# A nanobody against biotin carboxyl carrier protein

The binder covers a surface of strands and acidic loops, flecked with hydrophobic side chains, on the biotin carboxyl carrier protein subunit of acetyl-CoA carboxylase from Pseudomonadota.

Target: TSTPLLGADSGVLVALEVAEGERVRAGQRVAILEAMKMEFEVKAPGGGIVRRLAASLGEPLEEGATLLFLEPTEDD

Starting nanobody: EVQLVESGGGLVQAGGSLRLSCAASGFLSDKIVTYWYRQAPGKEREWVAAITHGGVTAYADSVKGRFTISRDNSKNTVYLQMNSLKPEDTAVYYCNVLEFRRGRPTESYWGQGTQVTVSS

Here is the predicted structure of the unmutated complex.
Amino acid sequence: TSTPLLGADSGVLVALEVAEGERVRAGQRVAILEAMKMEFEVKAPGGGIVRRLAASLGEPLEEGATLLFLEPTEDD
Amino acid sequence: EVQLVESGGGLVQAGGSLRLSCAASGFLSDKIVTYWYRQAPGKEREWVAAITHGGVTAYADSVKGRFTISRDNSKNTVYLQMNSLKPEDTAVYYCNVLEFRRGRPTESYWGQGTQVTVSS
């Protein structure tokens, strides 16, 4: 039931601000990706629980790589 | 402002097919990931499929081989082709777009949902 949070482009994971088991709210920043010297702040698309981290700091990532798995919650 | 509109839901017999659409109005960059989720009564919302602008796809195990996500970038529309439908596929289906924005936080957009009902 977990959702893979995918990156939209290739880049490098430069910040990971959540831990496995952590509850996040919609819009909470969970990661920062860097591509072409520009930072992209990644926010949770909805509330949920981080079930698995799938990428490591400094890891080069291809388009569509999974950053983490999020189990959505029913909160509005 | 970006708005997402789902369409294509309805009542269908088990074994049948439906094609859902998620059309975006307004401007979206090409740094997006589009997700389909579904939620059945009394159950938690569940991820179904995802596609990036460049065409990278992922599917939940429960729908692999039966559902296909695709996109038409010229129409700013993502499709979910649902074949071999089962009663357990009955749910409201939602599309969600996650837009990665240069120099700004990602933005998330949600549609209002479309009902799919599969009768036995």

Numbering runs sequentially along each chain, without an antibody scheme. All structures and binding changes here are computed predictions, unconfirmed by measurement. Each mutant is built on and compared with the baseline, the best design so far. Substitutions are always in the binder.

## Mutant 1

Q: What does Gly54 to Tyr do in CDR2?

A: It is computed to be unfavorable. Tyrosine keeps the backbone hydrogen bond to target Glu63 and adds packing there, so the contacts do not explain the loss.

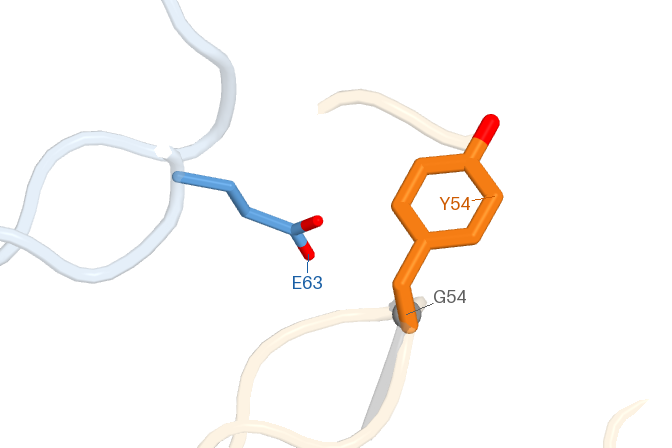
Gly54 to Tyr beside Glu63, with the old side chain gray, the new orange and target residues blue. In every panel, a dashed line is a polar contact in that particular model; the text follows the consensus of the predictions, so the two can differ.

## Mutant 2

Q: What about Lys31 to Asn and Ile32 to Val in CDR1, with Asn96 to Val in CDR3?

A: The set is computed to be unfavorable, with no reliable placement. Ile32 and Asn96 only graze the target, but Lys31 forms a salt bridge with target Asp9. Losing that charge is a plausible, unisolated cause.

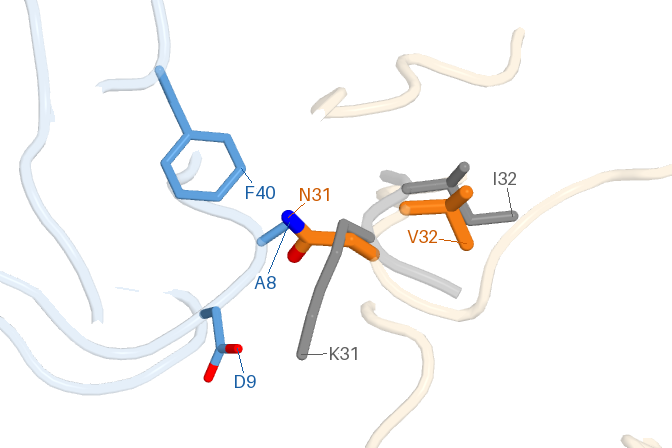
Lys31 to Asn and Ile32 to Val, with target Ala8, Asp9 and Phe40.

## Mutant 3

Q: How do Val33 to Ile, Val56 to Thr and Thr106 to Ser fare, one in each CDR?

A: Together they are computed to be neutral. Ile33 adds target Gly7 to its Leu6 and Ala8 contacts, Thr56 hydrogen-bonds to target Glu63, and binder Gly103 gains a backbone bond with target Glu39. Ser106 loses packing on target Val42 and one bond to Glu41, perhaps cancelling the gains.

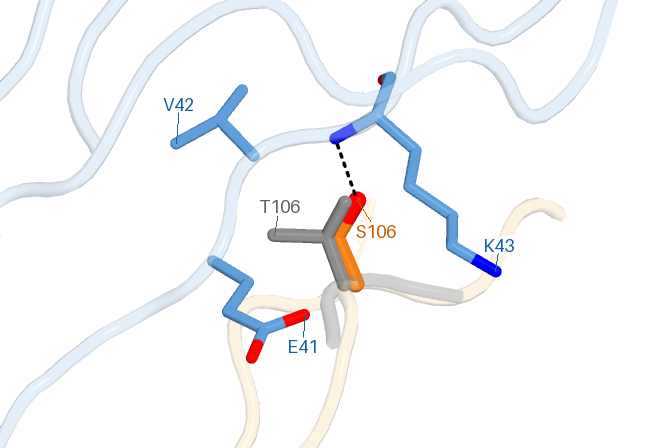
Thr106 to Ser, with target Glu41, Val42 and Lys43.

## Mutant 4

Q: What follows from Arg102 to Pro in CDR3?

A: This substitution is computed to be favorable and enters the baseline. Arginine rests on target Met38 alone, while proline also reaches Phe40. Binder Gly103 gains the backbone bond with target Glu39, though binder Thr106 loses one bond to target Glu41. The nonpolar ring probably suits this hydrophobic patch and may steady the loop.

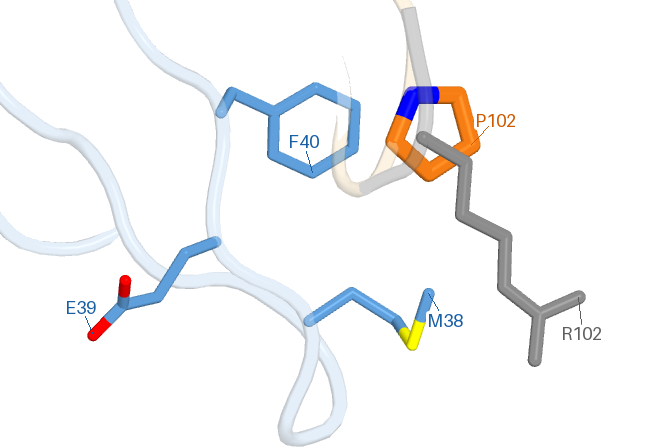
Arg102 to Pro, with target Met38, Glu39 and Phe40.

## Mutant 5

Q: How does CDR2 respond to Thr52 to Arg?

A: The change is computed to be strongly unfavorable, and no dependable pose emerges. Threonine both hydrogen-bonds to target Glu63 and lies against it. Arginine offers a complementary charge but is probably too long for the space.

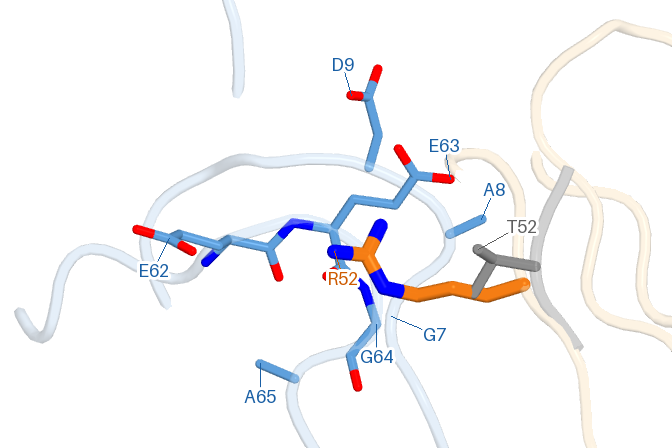
Thr52 to Arg, laid onto the earlier design's pose, with target residues including Asp9, Glu62 and Glu63.

## Mutant 6

Q: What happens with Tyr35 to Ile, Ala58 to Val and Ser108 to Trp, across the three CDRs?

A: The combination is computed to be strongly unfavorable, leaving the pose uncertain. Tyr35 lies on target Thr3 and hydrogen-bonds to the backbone of Pro4 and Leu6, bonds isoleucine's side chain cannot make. Ala58 and Ser108 are marginal contacts, though added bulk there could also hurt.

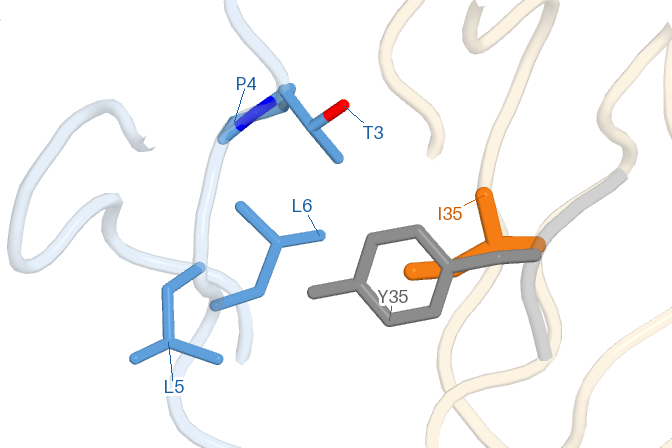
Tyr35 to Ile, with target Thr3 through Leu6.

## Mutant 7

Q: What comes of Val33 to Thr in CDR1, with Arg104 to Thr and Thr106 to Ile in CDR3?

A: They are computed to be strongly unfavorable, without a trustworthy pose. Arg104 makes little contact. Thr33 brings polarity where valine meets target Leu6 and Ala8, and Ile106 removes a hydroxyl that likely bonds to target Lys43's backbone. Either could matter.

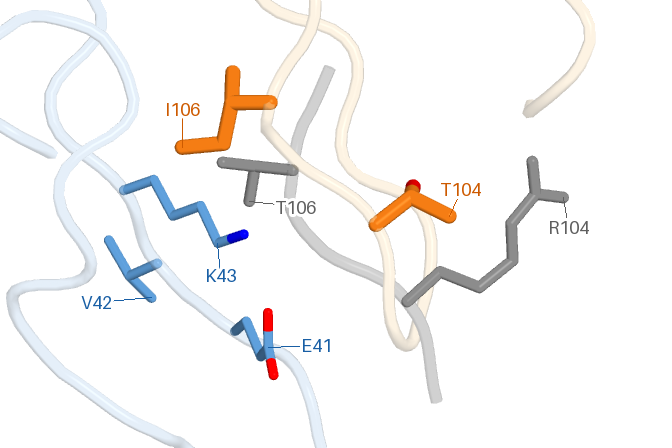
Thr106 to Ile and Arg104 to Thr, with target Glu41, Val42 and Lys43.

## Mutant 8

Q: What is the effect of Ala58 to Glu in CDR2?

A: It is computed to be neutral. Alanine brushes target Pro4, while glutamate reaches Leu6 but finds no charged partner, suggesting a tolerant edge position.

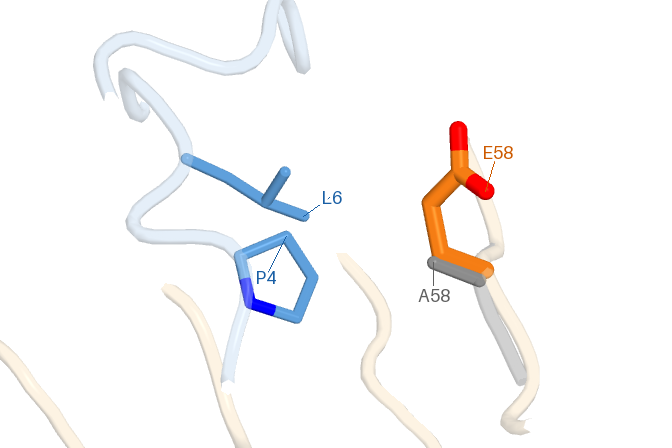
Ala58 to Glu, with target Pro4 and Leu6.

## Mutant 9

Q: How does CDR3 take Arg104 to Lys, Pro105 to Ala and Thr106 to Ser?

A: The trio is computed to be favorable, and all three join Pro102 in the baseline. Lys104 gains a backbone bond with target Glu41. Ala105 leaves that glutamate but stays against target Lys43, and Ser106 keeps threonine's bonds to both. The loop may pair better with the target strand, though no single substitution can be credited.

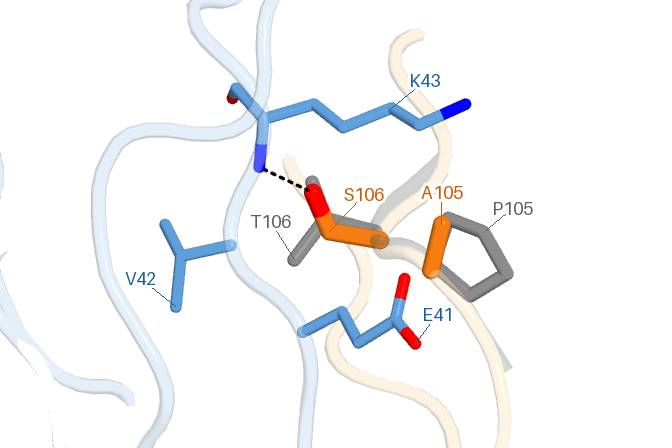
Thr106 to Ser and Pro105 to Ala, with target Glu41, Val42 and Lys43.

## Mutant 10

Q: What does Gly54 to Gln do?

A: Glutamine is computed to be unfavorable. Like tyrosine, it keeps the backbone bond and leans on target Glu63, but binder Val56 loses its own contact there. This turn may need glycine's backbone freedom.

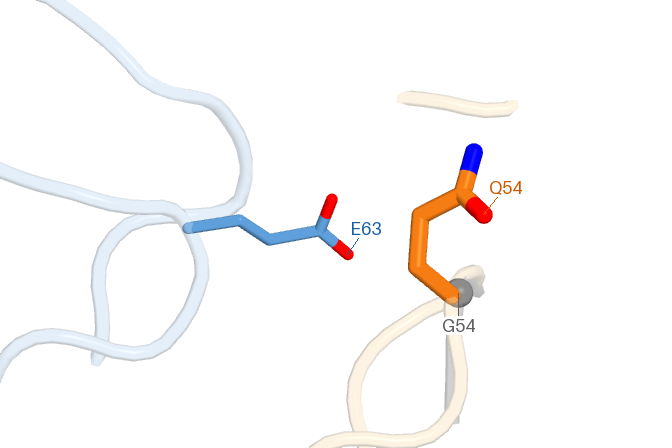
Gly54 to Gln, with target Glu63.

## Mutant 11

Q: What about Ile32 to Thr, Val56 to Ser and Ala105 to Pro?

A: This mutant is computed to be unfavorable. Position 32 remains peripheral. Ser56 trades packing on target Glu63 and Gly64 for a hydrogen bond to Glu63. Pro105 again touches target Glu41, while binder Lys104 loses its backbone bond there. Either exchange could explain the decline.

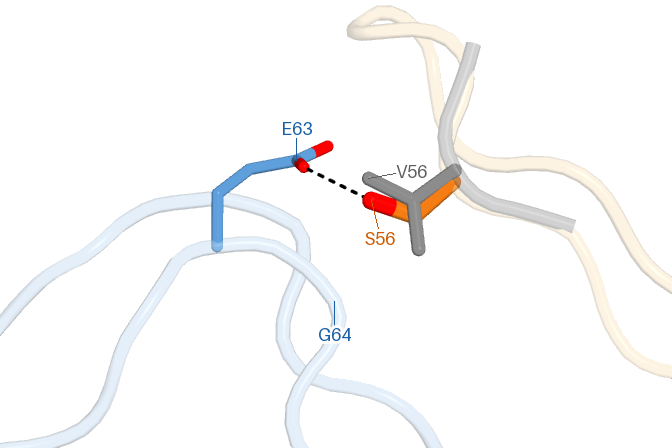
Val56 to Ser, with target Glu63 and Gly64.

## Mutant 12

Q: How do Lys31 to Trp, Ile32 to Tyr and Tyr35 to Trp affect CDR1?

A: They are computed to be strongly unfavorable, and the binder cannot be placed reliably. The charge facing target Asp9 and the hydroxyl facing the Pro4 and Leu6 backbone both disappear. The larger rings may also crowd the interface.

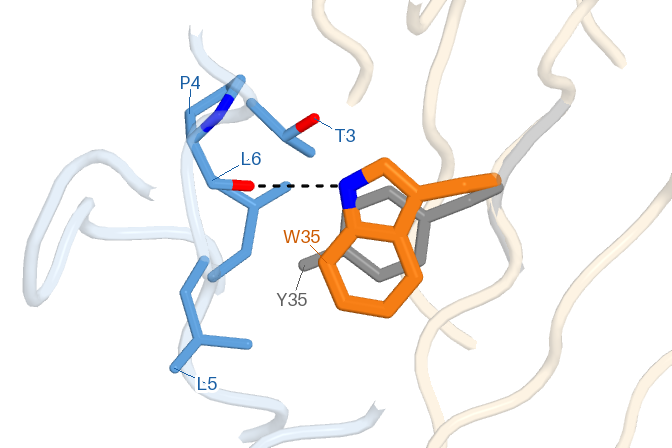
Tyr35 to Trp, with target Thr3 through Leu6.

## Mutant 13

Q: How does Gly54 to Tyr fare on the current baseline?

A: Again it is computed to be unfavorable, despite the retained bond and added packing at target Glu63. That fits a local preference for glycine.

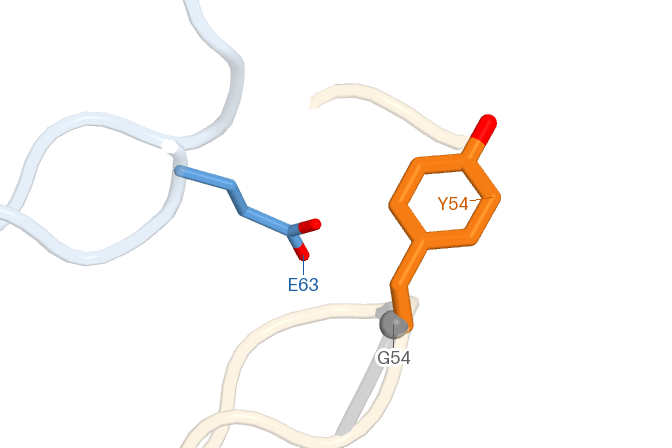
Gly54 to Tyr, with target Glu63.

## Mutant 14

Q: What does His53 to Gly do in CDR2?

A: The substitution is computed to be neutral. Both residues only skim target Glu63, so the histidine ring apparently contributes little.

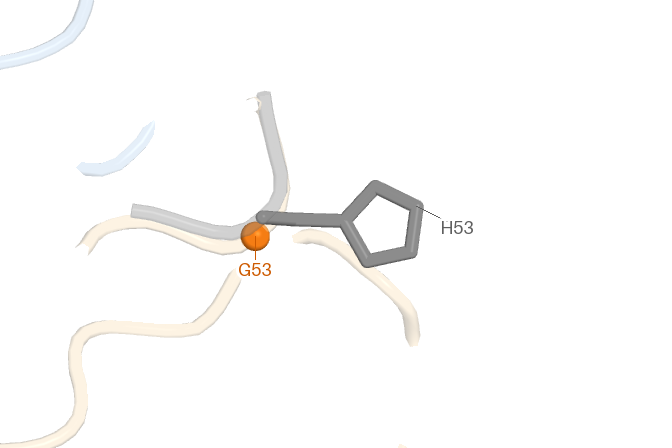
His53 to Gly, with no target residue close enough to draw.

## Mutant 15

Q: What results from Tyr35 to Gln, Phe100 to Leu and Pro102 to Val?

A: The result is computed to be strongly unfavorable, with no credible pose. Besides replacing Tyr35, it shrinks CDR3's Phe100, which covers target Gly7, Ala8, Leu33, Phe40 and Val42, and removes the proline on Met38 and Phe40. Their separate effects are unresolved.

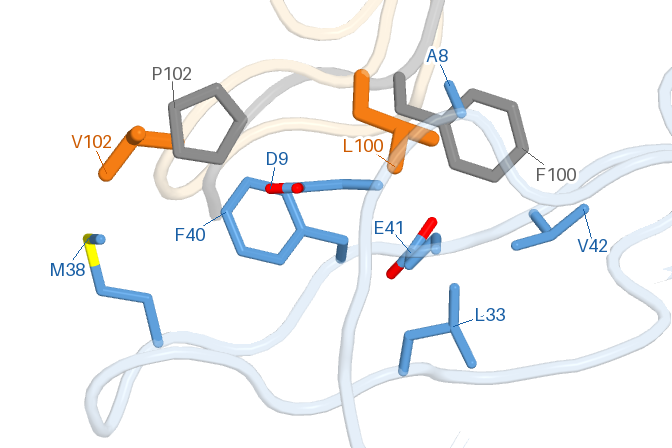
Phe100 to Leu and Pro102 to Val, with target residues including Leu33, Met38, Phe40 and Val42.

## Mutant 16

Q: And Phe100 to Leu, Pro102 to Leu and Ala105 to Lys?

A: These are computed to be strongly unfavorable. Leu102 keeps proline's contacts, but Leu100 no longer reaches target Gly7 or Leu33. Lys105 loses contact with target Lys43, possibly through charge repulsion. Binder Gly103 and Lys104 lose their backbone bonds and Val56 slips off target Glu63, suggesting a wider loosening.

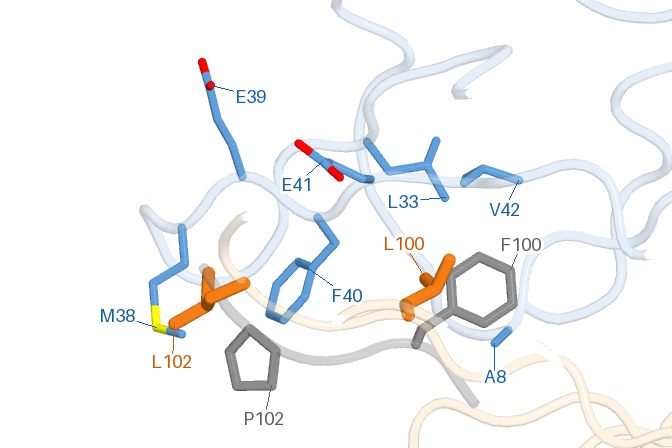
Phe100 to Leu and Pro102 to Leu, with target residues including Leu33, Met38, Phe40 and Val42.

## What this target wants

The best design is mutant 9, carrying Arg102 to Pro, Arg104 to Lys, Pro105 to Ala and Thr106 to Ser. It is computed to be far more favorable than the start, with moderate confidence in its interface.

Final nanobody: EVQLVESGGGLVQAGGSLRLSCAASGFLSDKIVTYWYRQAPGKEREWVAAITHGGVTAYADSVKGRFTISRDNSKNTVYLQMNSLKPEDTAVYYCNVLEFRPGKASESYWGQGTQVTVSS

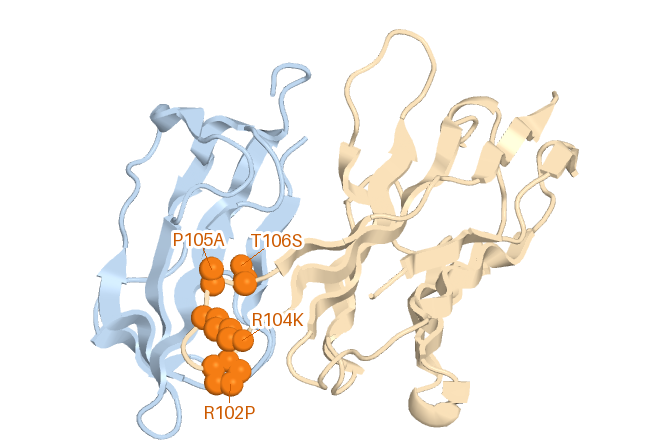
The final complex, target pale blue and binder pale orange, with side chains that differ from the start as orange spheres.

The predictions favor a CDR3 that covers the target's Leu33, Met38, Phe40 and Val42 with aromatic Phe100 and compact Pro102. Binder Gly103, Lys104 and Ser106 then pair backbone to backbone with target Glu39 and Glu41, with small Ala105 beside target Lys43.

In CDR1, they favor positive Lys31 opposite target Asp9, nonpolar Val33 on Leu6 and Ala8, and Tyr35's ring and hydroxyl along Thr3 to Leu6. These preferences, like those at 100 and 104 to 106, rest on combined substitutions.

Around target Glu63, they favor small, hydrogen-bonding Thr52 and flexible Gly54, with Val56 alongside, while binder positions 53 and 58 appear tolerant. They disfavor bulk at 52 or 54, and combinations that give up Lys31's charge, Tyr35's hydroxyl or Phe100's ring.